Client: Which surface of the target does the binder cover?

Consultant: The target is the probable transcription termination protein NusA from TACK group archaea. Helices 2 and 3 of the 74-residue minibinder lie across a face of helices, loops and a strand, where hydrophobic patches sit among mostly basic side chains. All structures and binding outcomes here are computed, with no affinity measurement behind them.

Client: These are the sequences.

Target: MPDKITWSTQELELLSLFQRVSGVTARDCVIDNKMNRVIFLVNPNEIGLAIGRKGSCVRALENIIKKPVEIVAYSEDPVQLIKNVLNPKYISEVRLSERADGSKIAIVVLVSPRFQGAVVGLGGKHAEKARLLVRRYFDIADVRIVAQT

Starting binder: MELTREQAKELIREYVSSDISAEDMDEFAEIMVNRVNDAAAGFDLSDEELEDVREYYKRYFLRDLKELLEKLQQ

Backbone model:
Amino acid sequence: MPDKITWSTQELELLSLFQRVSGVTARDCVIDNKMNRVIFLVNPNEIGLAIGRKGSCVRALENIIKKPVEIVAYSEDPVQLIKNVLNPKYISEVRLSERADGSKIAIVVLVSPRFQGAVVGLGGKHAEKARLLVRRYFDIADVRIVAQT
Amino acid sequence: MELTREQAKELIREYVSSDISAEDMDEFAEIMVNRVNDAAAGFDLSDEELEDVREYYKRYFLRDLKELLEKLQQ
């Protein structure tokens, strides 16, 4: 985890609100203005608590924040974080690779092209979430989703 | 419990639009079923927690699809 994450006043207020509503202390909060959502990173064993009975915690947060709220299981391993975002059931492997310019990318290999829609998400929302998070926590510039190689 | 393809189609017709081609409906329902039923894959959740997660993902998918289709008509 990068030691350089610094929270704005808005992010601190969102983290405080999240704890008060869900009882869970999120590890991080990411405001995604491009896709109009707020993403909370929690420990994997706290996903159910963060969502709440029938989604009650998420609904309460959305009512106060006035934006969609998403919960992501955090991982110190970028491969596992990508799987947590994109759903590991449909992923054959995640390869970390380096471009000619020295930047790192993640290549997500699907078990079948038929699952591309479910993995990428409507409007590419899940793929963009993965890109946003790996850029934030790891030195990984892009996430590319491919069917079998 | 698990969401079926027919249940997904019913939810999409009711919440999003009844004016969706059969081909598009089949695709959206398949995406929904896969996303909802496997939303907690790899996590050790109780049956009750799993039900809560699935209910959340159903609602979230329907909202996302409605928003997407509205944007495509602008």

Consultant: That binder is our working design until a mutant with better predicted binding replaces it.

Client: In the binder, Glu30 forms a salt bridge with target Arg114, and Val53 grazes target Ile47 and Ile51. Does E30K+V53I show enhanced predicted affinity over the working design?

Consultant: No, diminished, with no reliable pose. Lysine probably repels Arg114, though the bulkier isoleucine may contribute.

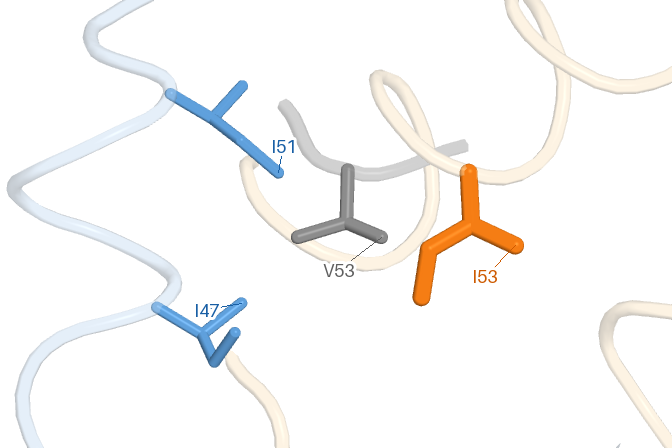
V53I near target Ile47 and Ile51, overlaid on the earlier pose, with the old side chain gray, the new orange and target residues blue. Here and below, any dashes link polar atoms that lie close in one sampled model; the text goes by what most predictions agree on, which may be fewer bonds.

Client: Binder Asp52 lies against the target's Gly52–Lys54 loop, hydrogen-bonding to its backbone. Binder Tyr56 covers target Ile51 and Val58 and bonds to the Val69 backbone. I'd welcome your opinion on whether D52G+Y56R pushes predicted affinity up or down.

Consultant: Far down, and the binder's placement becomes uncertain. Glycine loses the loop-binding side chain and arginine brings charge to a hydrophobic patch; either could be responsible.

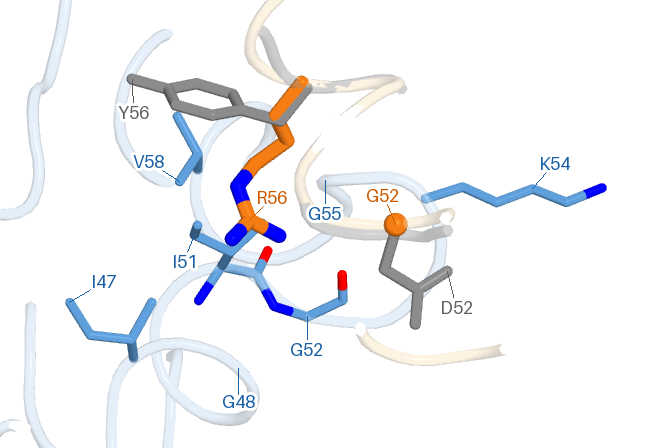
D52G+Y56R overlaid on the earlier pose, near target Ile51, Gly52, Lys54 and Val58.

Client: Besides Asp52 on that loop, the binder has Ile31 against target Gly117 and Ala118, and Phe61 against target Leu122. Does I31L+D52S+F61V make a better binder in the predictions?

Consultant: No, a worse one, without a dependable pose. Losing charge beside the basic loop or shrinking the cover over Leu122 might explain it, but no replacement is isolated.

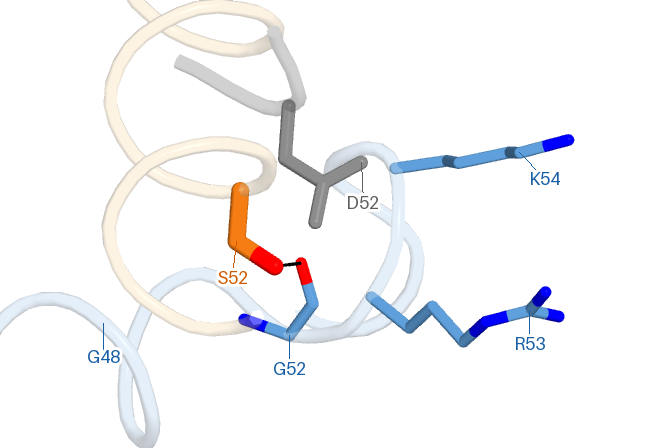
D52S beside target Gly52, Arg53 and Lys54.

Client: Binder Glu48 pairs with target Arg53, while binder Phe61 and Leu65 flank target Leu122. True or false: E48R+F61Q+L65K is predicted to weaken binding.

Consultant: True, greatly, and no convincing pose emerges. Arginine would face another arginine, and Leu122 would trade hydrophobic neighbors for polar ones. Both seem unfavorable.

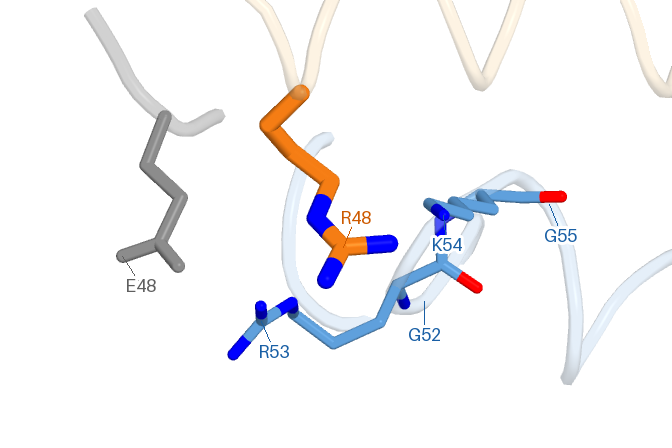
E48R overlaid on the earlier pose, near target Arg53 and Lys54.

Client: Does E48D alone, shortening that partner of target Arg53, enhance computed affinity?

Consultant: No, it is comparable. Asp48 keeps no steady target contact, suggesting this salt bridge is dispensable. Glutamate stays.

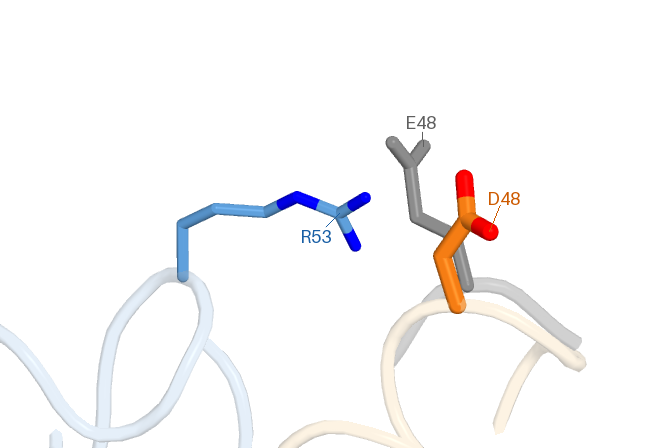
E48D with target Arg53.

Client: Does L65W, enlarging a binder residue that rests on target Leu122, push predicted affinity up or down?

Consultant: Down, with no trustworthy pose. Tryptophan is hydrophobic too, so its size or shape is the likely problem.

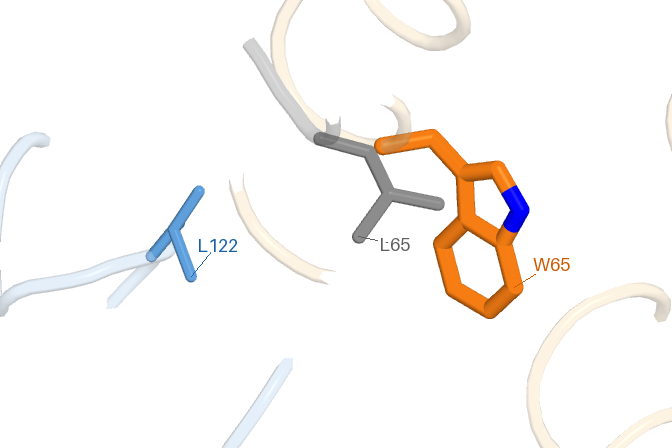
L65W with target Leu122.

Client: Binder Tyr60 presses against target Glu70 and hydrogen-bonds to it. Does Y60Q make a better binder, as modelled?

Consultant: Yes, a far better one, and it becomes the working design. Gln60 only brushes target Glu70 and His126, while binder Asp64 gains contact with target Leu122. Perhaps a slimmer, flexible side chain lets helix 3 settle more comfortably, outweighing the lost bond.

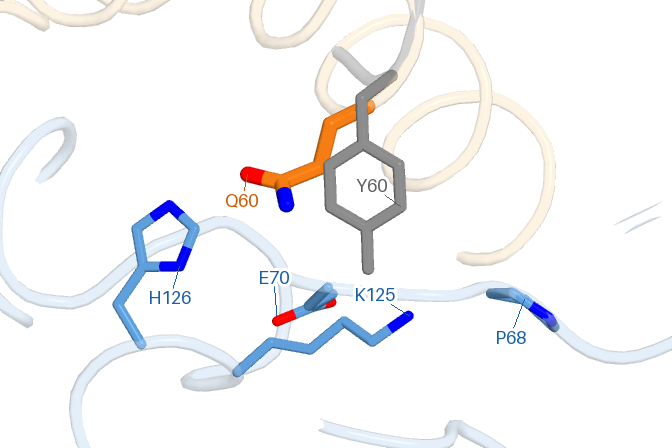
Y60Q among target Pro68, Glu70, Lys125 and His126.

Client: Binder Ala41 just skims target Asn87, Pro88 and Lys89. True or false: A41G weakens predicted binding.

Consultant: True, substantially. Gly41 has no steady contact and the pose shifts. Binder Asp24 and Glu27 now pair with target Lys89, but binder Ile31 leaves target Gly117, and binder Asn34 loses contacts with target Tyr90 and Phe115. Glycine's flexibility may loosen helix 2.

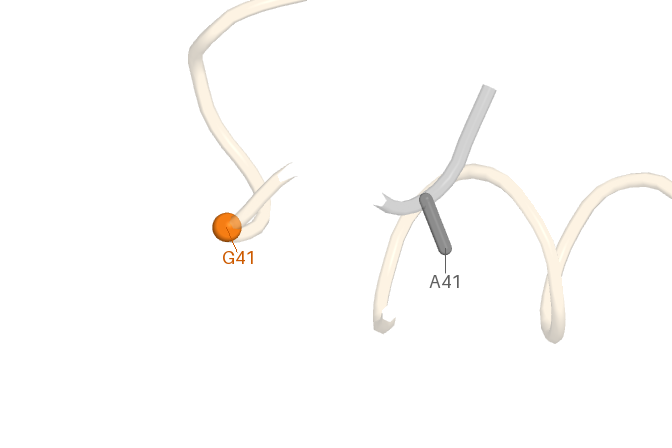
A41G, with the old binder overlaid on the new pose and no target residue close enough to draw.

Client: Binder Arg35 hydrogen-bonds to target His126 and sits near target Lys129; binder Glu49 scarcely reaches target Gly48. Does R35K+E49D enhance predicted affinity?

Consultant: No, it is greatly diminished. Lys35 keeps the His126 bond and Asp49 meets Gly48, yet binder Ile31 and Asn34 lose the same contacts as with A41G. Helix 2 may be seated less well, though the local contacts don't explain why.

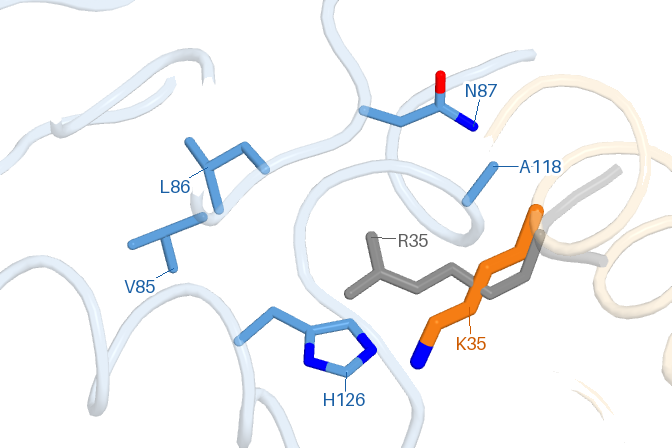
R35K near target Leu86, Asn87, Ala118 and His126.

Client: Binder Val53 now rests on target Ile51, and binder Arg59 pairs with target Glu62. Binder Asp64 touches target Leu122 and pairs with Lys125. Your opinion on V53A+R59S+D64G: predicted affinity up or down?

Consultant: Sharply down, with no credible pose. Removing both salt bridges and putting glycine into a helix are plausible causes, but their shares are unknown.

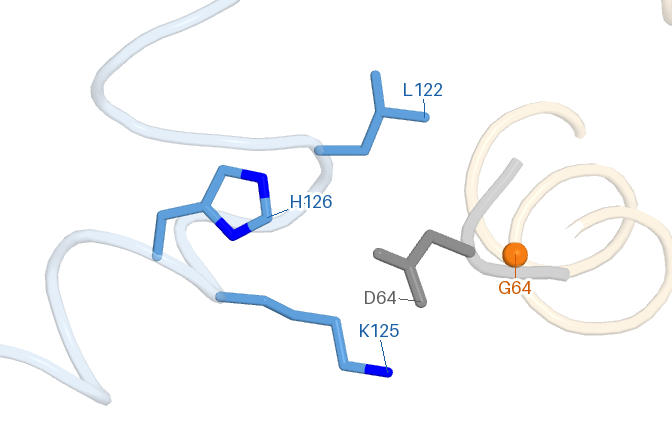
D64G overlaid on the earlier pose, near target Leu122, Lys125 and His126.

Client: Does E49R, reversing the binder charge that grazes target Gly48, make a better binder by prediction?

Consultant: No, it's about the same, so Glu49 stays. Arg49 lies against target Gly48 and Leu49, while helix 2 loses backbone hydrogen bonds to target Asn87 and Tyr90. Gains and losses may cancel, and this position seems to accept either charge.

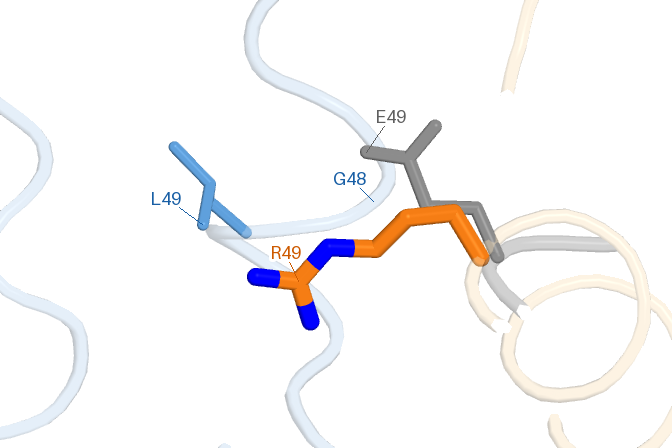
E49R beside target Gly48 and Leu49.

Client: Binder Tyr56 still covers target Ile51 and Val58, now bonding to the Ile71 backbone, and binder Asp64 pairs with target Lys125. True or false: Y56M+D64E gives a weaker predicted binder.

Consultant: True, much weaker, and its pose is unresolved. Methionine lacks tyrosine's hydroxyl, while glutamate keeps the charge but may reach too far.

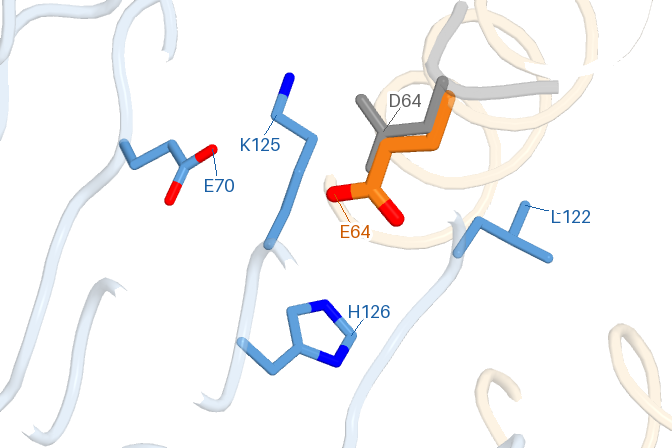
D64E among target Glu70, Leu122, Lys125 and His126.

Client: Binder Asp38 bonds to target Asn87 and Tyr90 and pairs with Lys89. Binder Phe61 touches target Leu122, and binder Arg63 pairs with target Glu62 beside Pro68. Does D38H+F61M+R63F enhance modelled affinity?

Consultant: No, it falls steeply, leaving no reliable pose. Rings replacing charged residues might crowd the interface or leave target charges unpaired, and the Leu122 packing changes too.

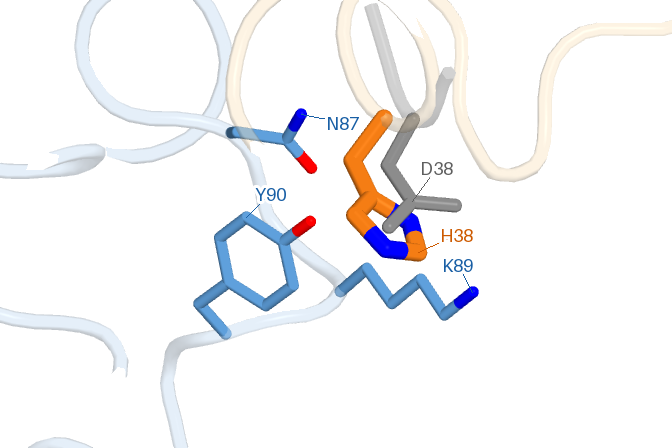
D38H overlaid on the earlier pose, near target Asn87, Lys89 and Tyr90.

Client: Binder Ala39 makes only glancing contact with target Asn87. Would you expect A39G to push affinity up or down?

Consultant: The prediction is far down. The binder adopts a different pose, with Gly39 grazing target Pro44. As at position 41, alanine may matter mainly for keeping helix 2 in shape.

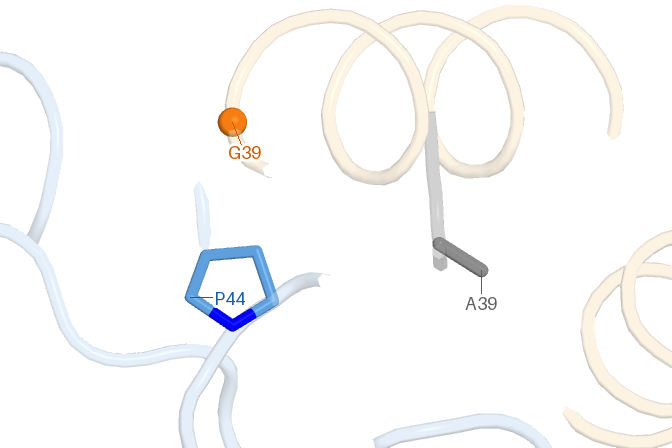
A39G near target Pro44, with the old binder overlaid on the new pose.

Client: Binder Tyr56 spans target Ile51, Val58 and Ile71, and binder Glu67 pairs with target Lys125. Does Y56M+E67M make a better predicted binder?

Consultant: No, a worse one. Met56 keeps the hydrophobic contacts but loses the Ile71 backbone bond, and Met67 has no steady partner. Both lost polar interactions could matter. The drop is smaller than with Y56M+D64E, hinting that D64E carries its own cost.

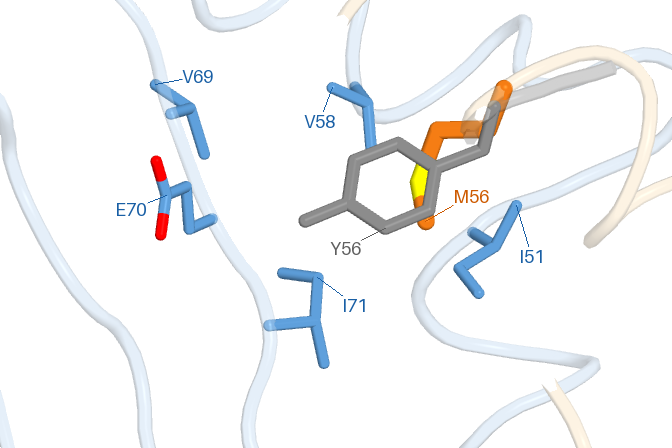
Y56M among target Ile51, Val58 and Ile71.

Client: Binder Asp38 engages target Asn87, Lys89 and Tyr90, while binder Gly42 hardly reaches target Pro88. True or false: D38G+G42S weakens computed binding.

Consultant: False, it strengthens it, and this becomes the working design. Gly38 only skims Asp38's partners, but Ser42 sits against Pro88. Binder Asn34 switches its backbone bond from target Tyr90 to Asn87, and binder Arg35 reaches target Leu86 and Ala118. Less bulk at 38 may let the helix approach closer, or serine may steady it; the effects aren't separated.

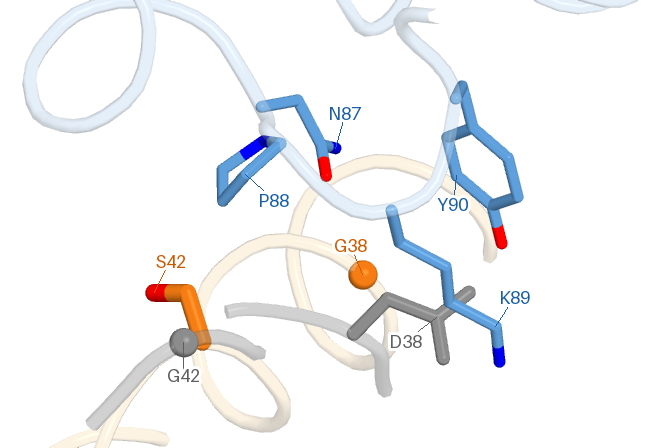
D38G+G42S along target Asn87, Pro88, Lys89 and Tyr90.

Client: Binder Arg35 now bonds to target His126 and the Val85 and Leu86 backbone, still near Lys129. Binder Val53 touches target Ile51, and binder Leu68 touches target Leu122. Does R35F+V53A+L68Y enhance predicted affinity?

Consultant: Yes, and all three carry forward into the working design. Phe35 lies on Ala118 and His126, Ala53 just brushes Ile51, and Tyr68 covers Leu122 and Gly123. Binder Gly38 and Ser42 gain hydrogen bonds to target Asn87. Removing charge near Lys129 and broadening the aromatic cover probably help, though no single replacement can take credit.

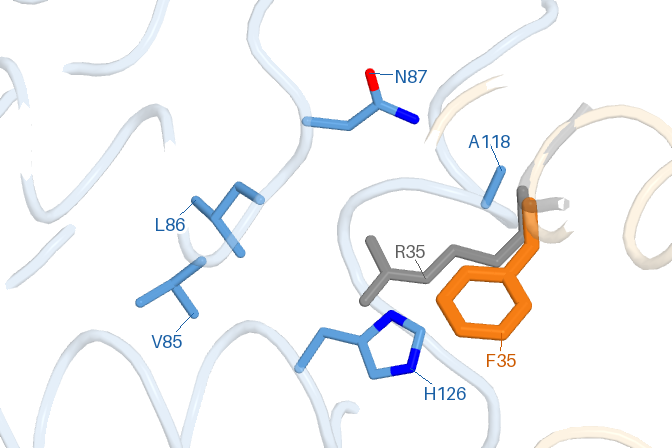
R35F near target Leu86, Asn87, Ala118 and His126.

Client: Binder Glu49 rests on target Gly48, binder Tyr56 retains its patch and its bond to target Ile71, and binder Asp64 pairs with target Lys125. What is your view of E49I+Y56W+D64S: predicted affinity up or down?

Consultant: Down, by a lot. Ile49 barely meets Gly48. Trp56 spreads onto target Glu70 and Ile71 but loses the backbone bond, and Ser64 keeps only a hydrogen bond to Lys125. Extra packing apparently cannot offset the losses, though the blame may be shared.

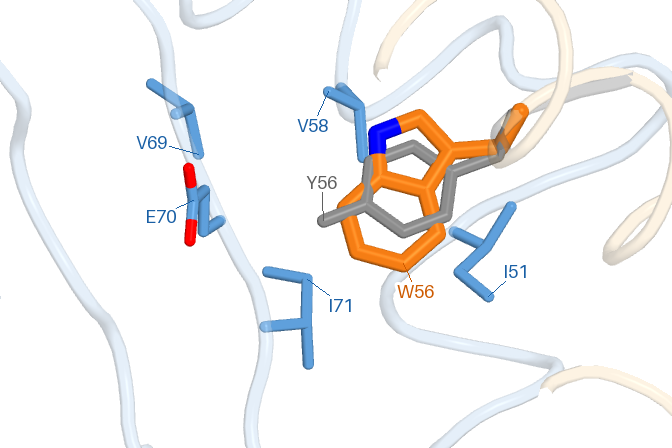
Y56W among target Ile51, Val58, Glu70 and Ile71.

Client: Which design comes out best overall?

Consultant: The one carrying R35F+D38G+G42S+V53A+Y60Q+L68Y. Its predicted binding is far better than the starting binder's, and its interface is confidently modelled.

Final binder: MELTREQAKELIREYVSSDISAEDMDEFAEIMVNFVNGAAASFDLSDEELEDAREYYKRQFLRDLKEYLEKLQQ

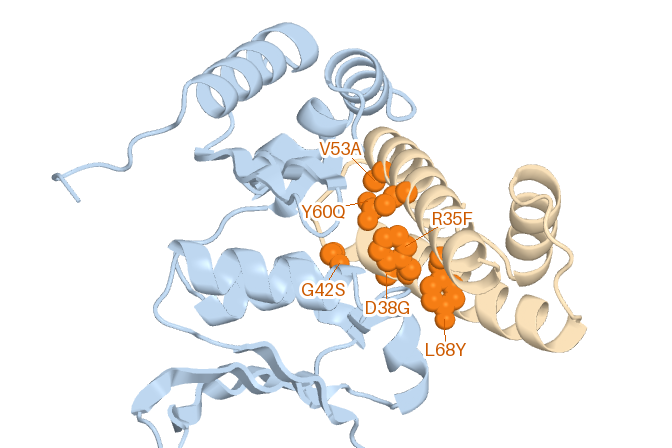
The final complex, with the target pale blue, the binder pale orange and side chains differing from the start as orange spheres.

Client: So what does this target want from a binder?

Consultant: The predictions favor hydrophobic cover for target Leu122, from binder Phe28, Phe61, Leu65 and Tyr68, and for target Ala118 and His126, from Phe35. Binder Tyr56 offers a ring to target Ile51 and Val58 and a hydroxyl to the neighboring strand. Around these, binder Glu30, Asp52, Asp64 and Glu67 pair with target Arg114, Arg53 and Lys125, while binder Arg59 and Arg63 meet target Glu62. Much of that evidence comes from combined replacements, so individual contributions are uncertain.

The clearest single preference is glutamine over tyrosine at binder position 60. Small residues at 38 and 42 together suit the target's Asn87–Pro88 stretch, while 48 and 49 allow some variation. The predictions argue against glycine at 39 or 41 and tryptophan at 65, and, less directly, against replacing Tyr56 or Asp64 or turning positive charge toward the target's arginines.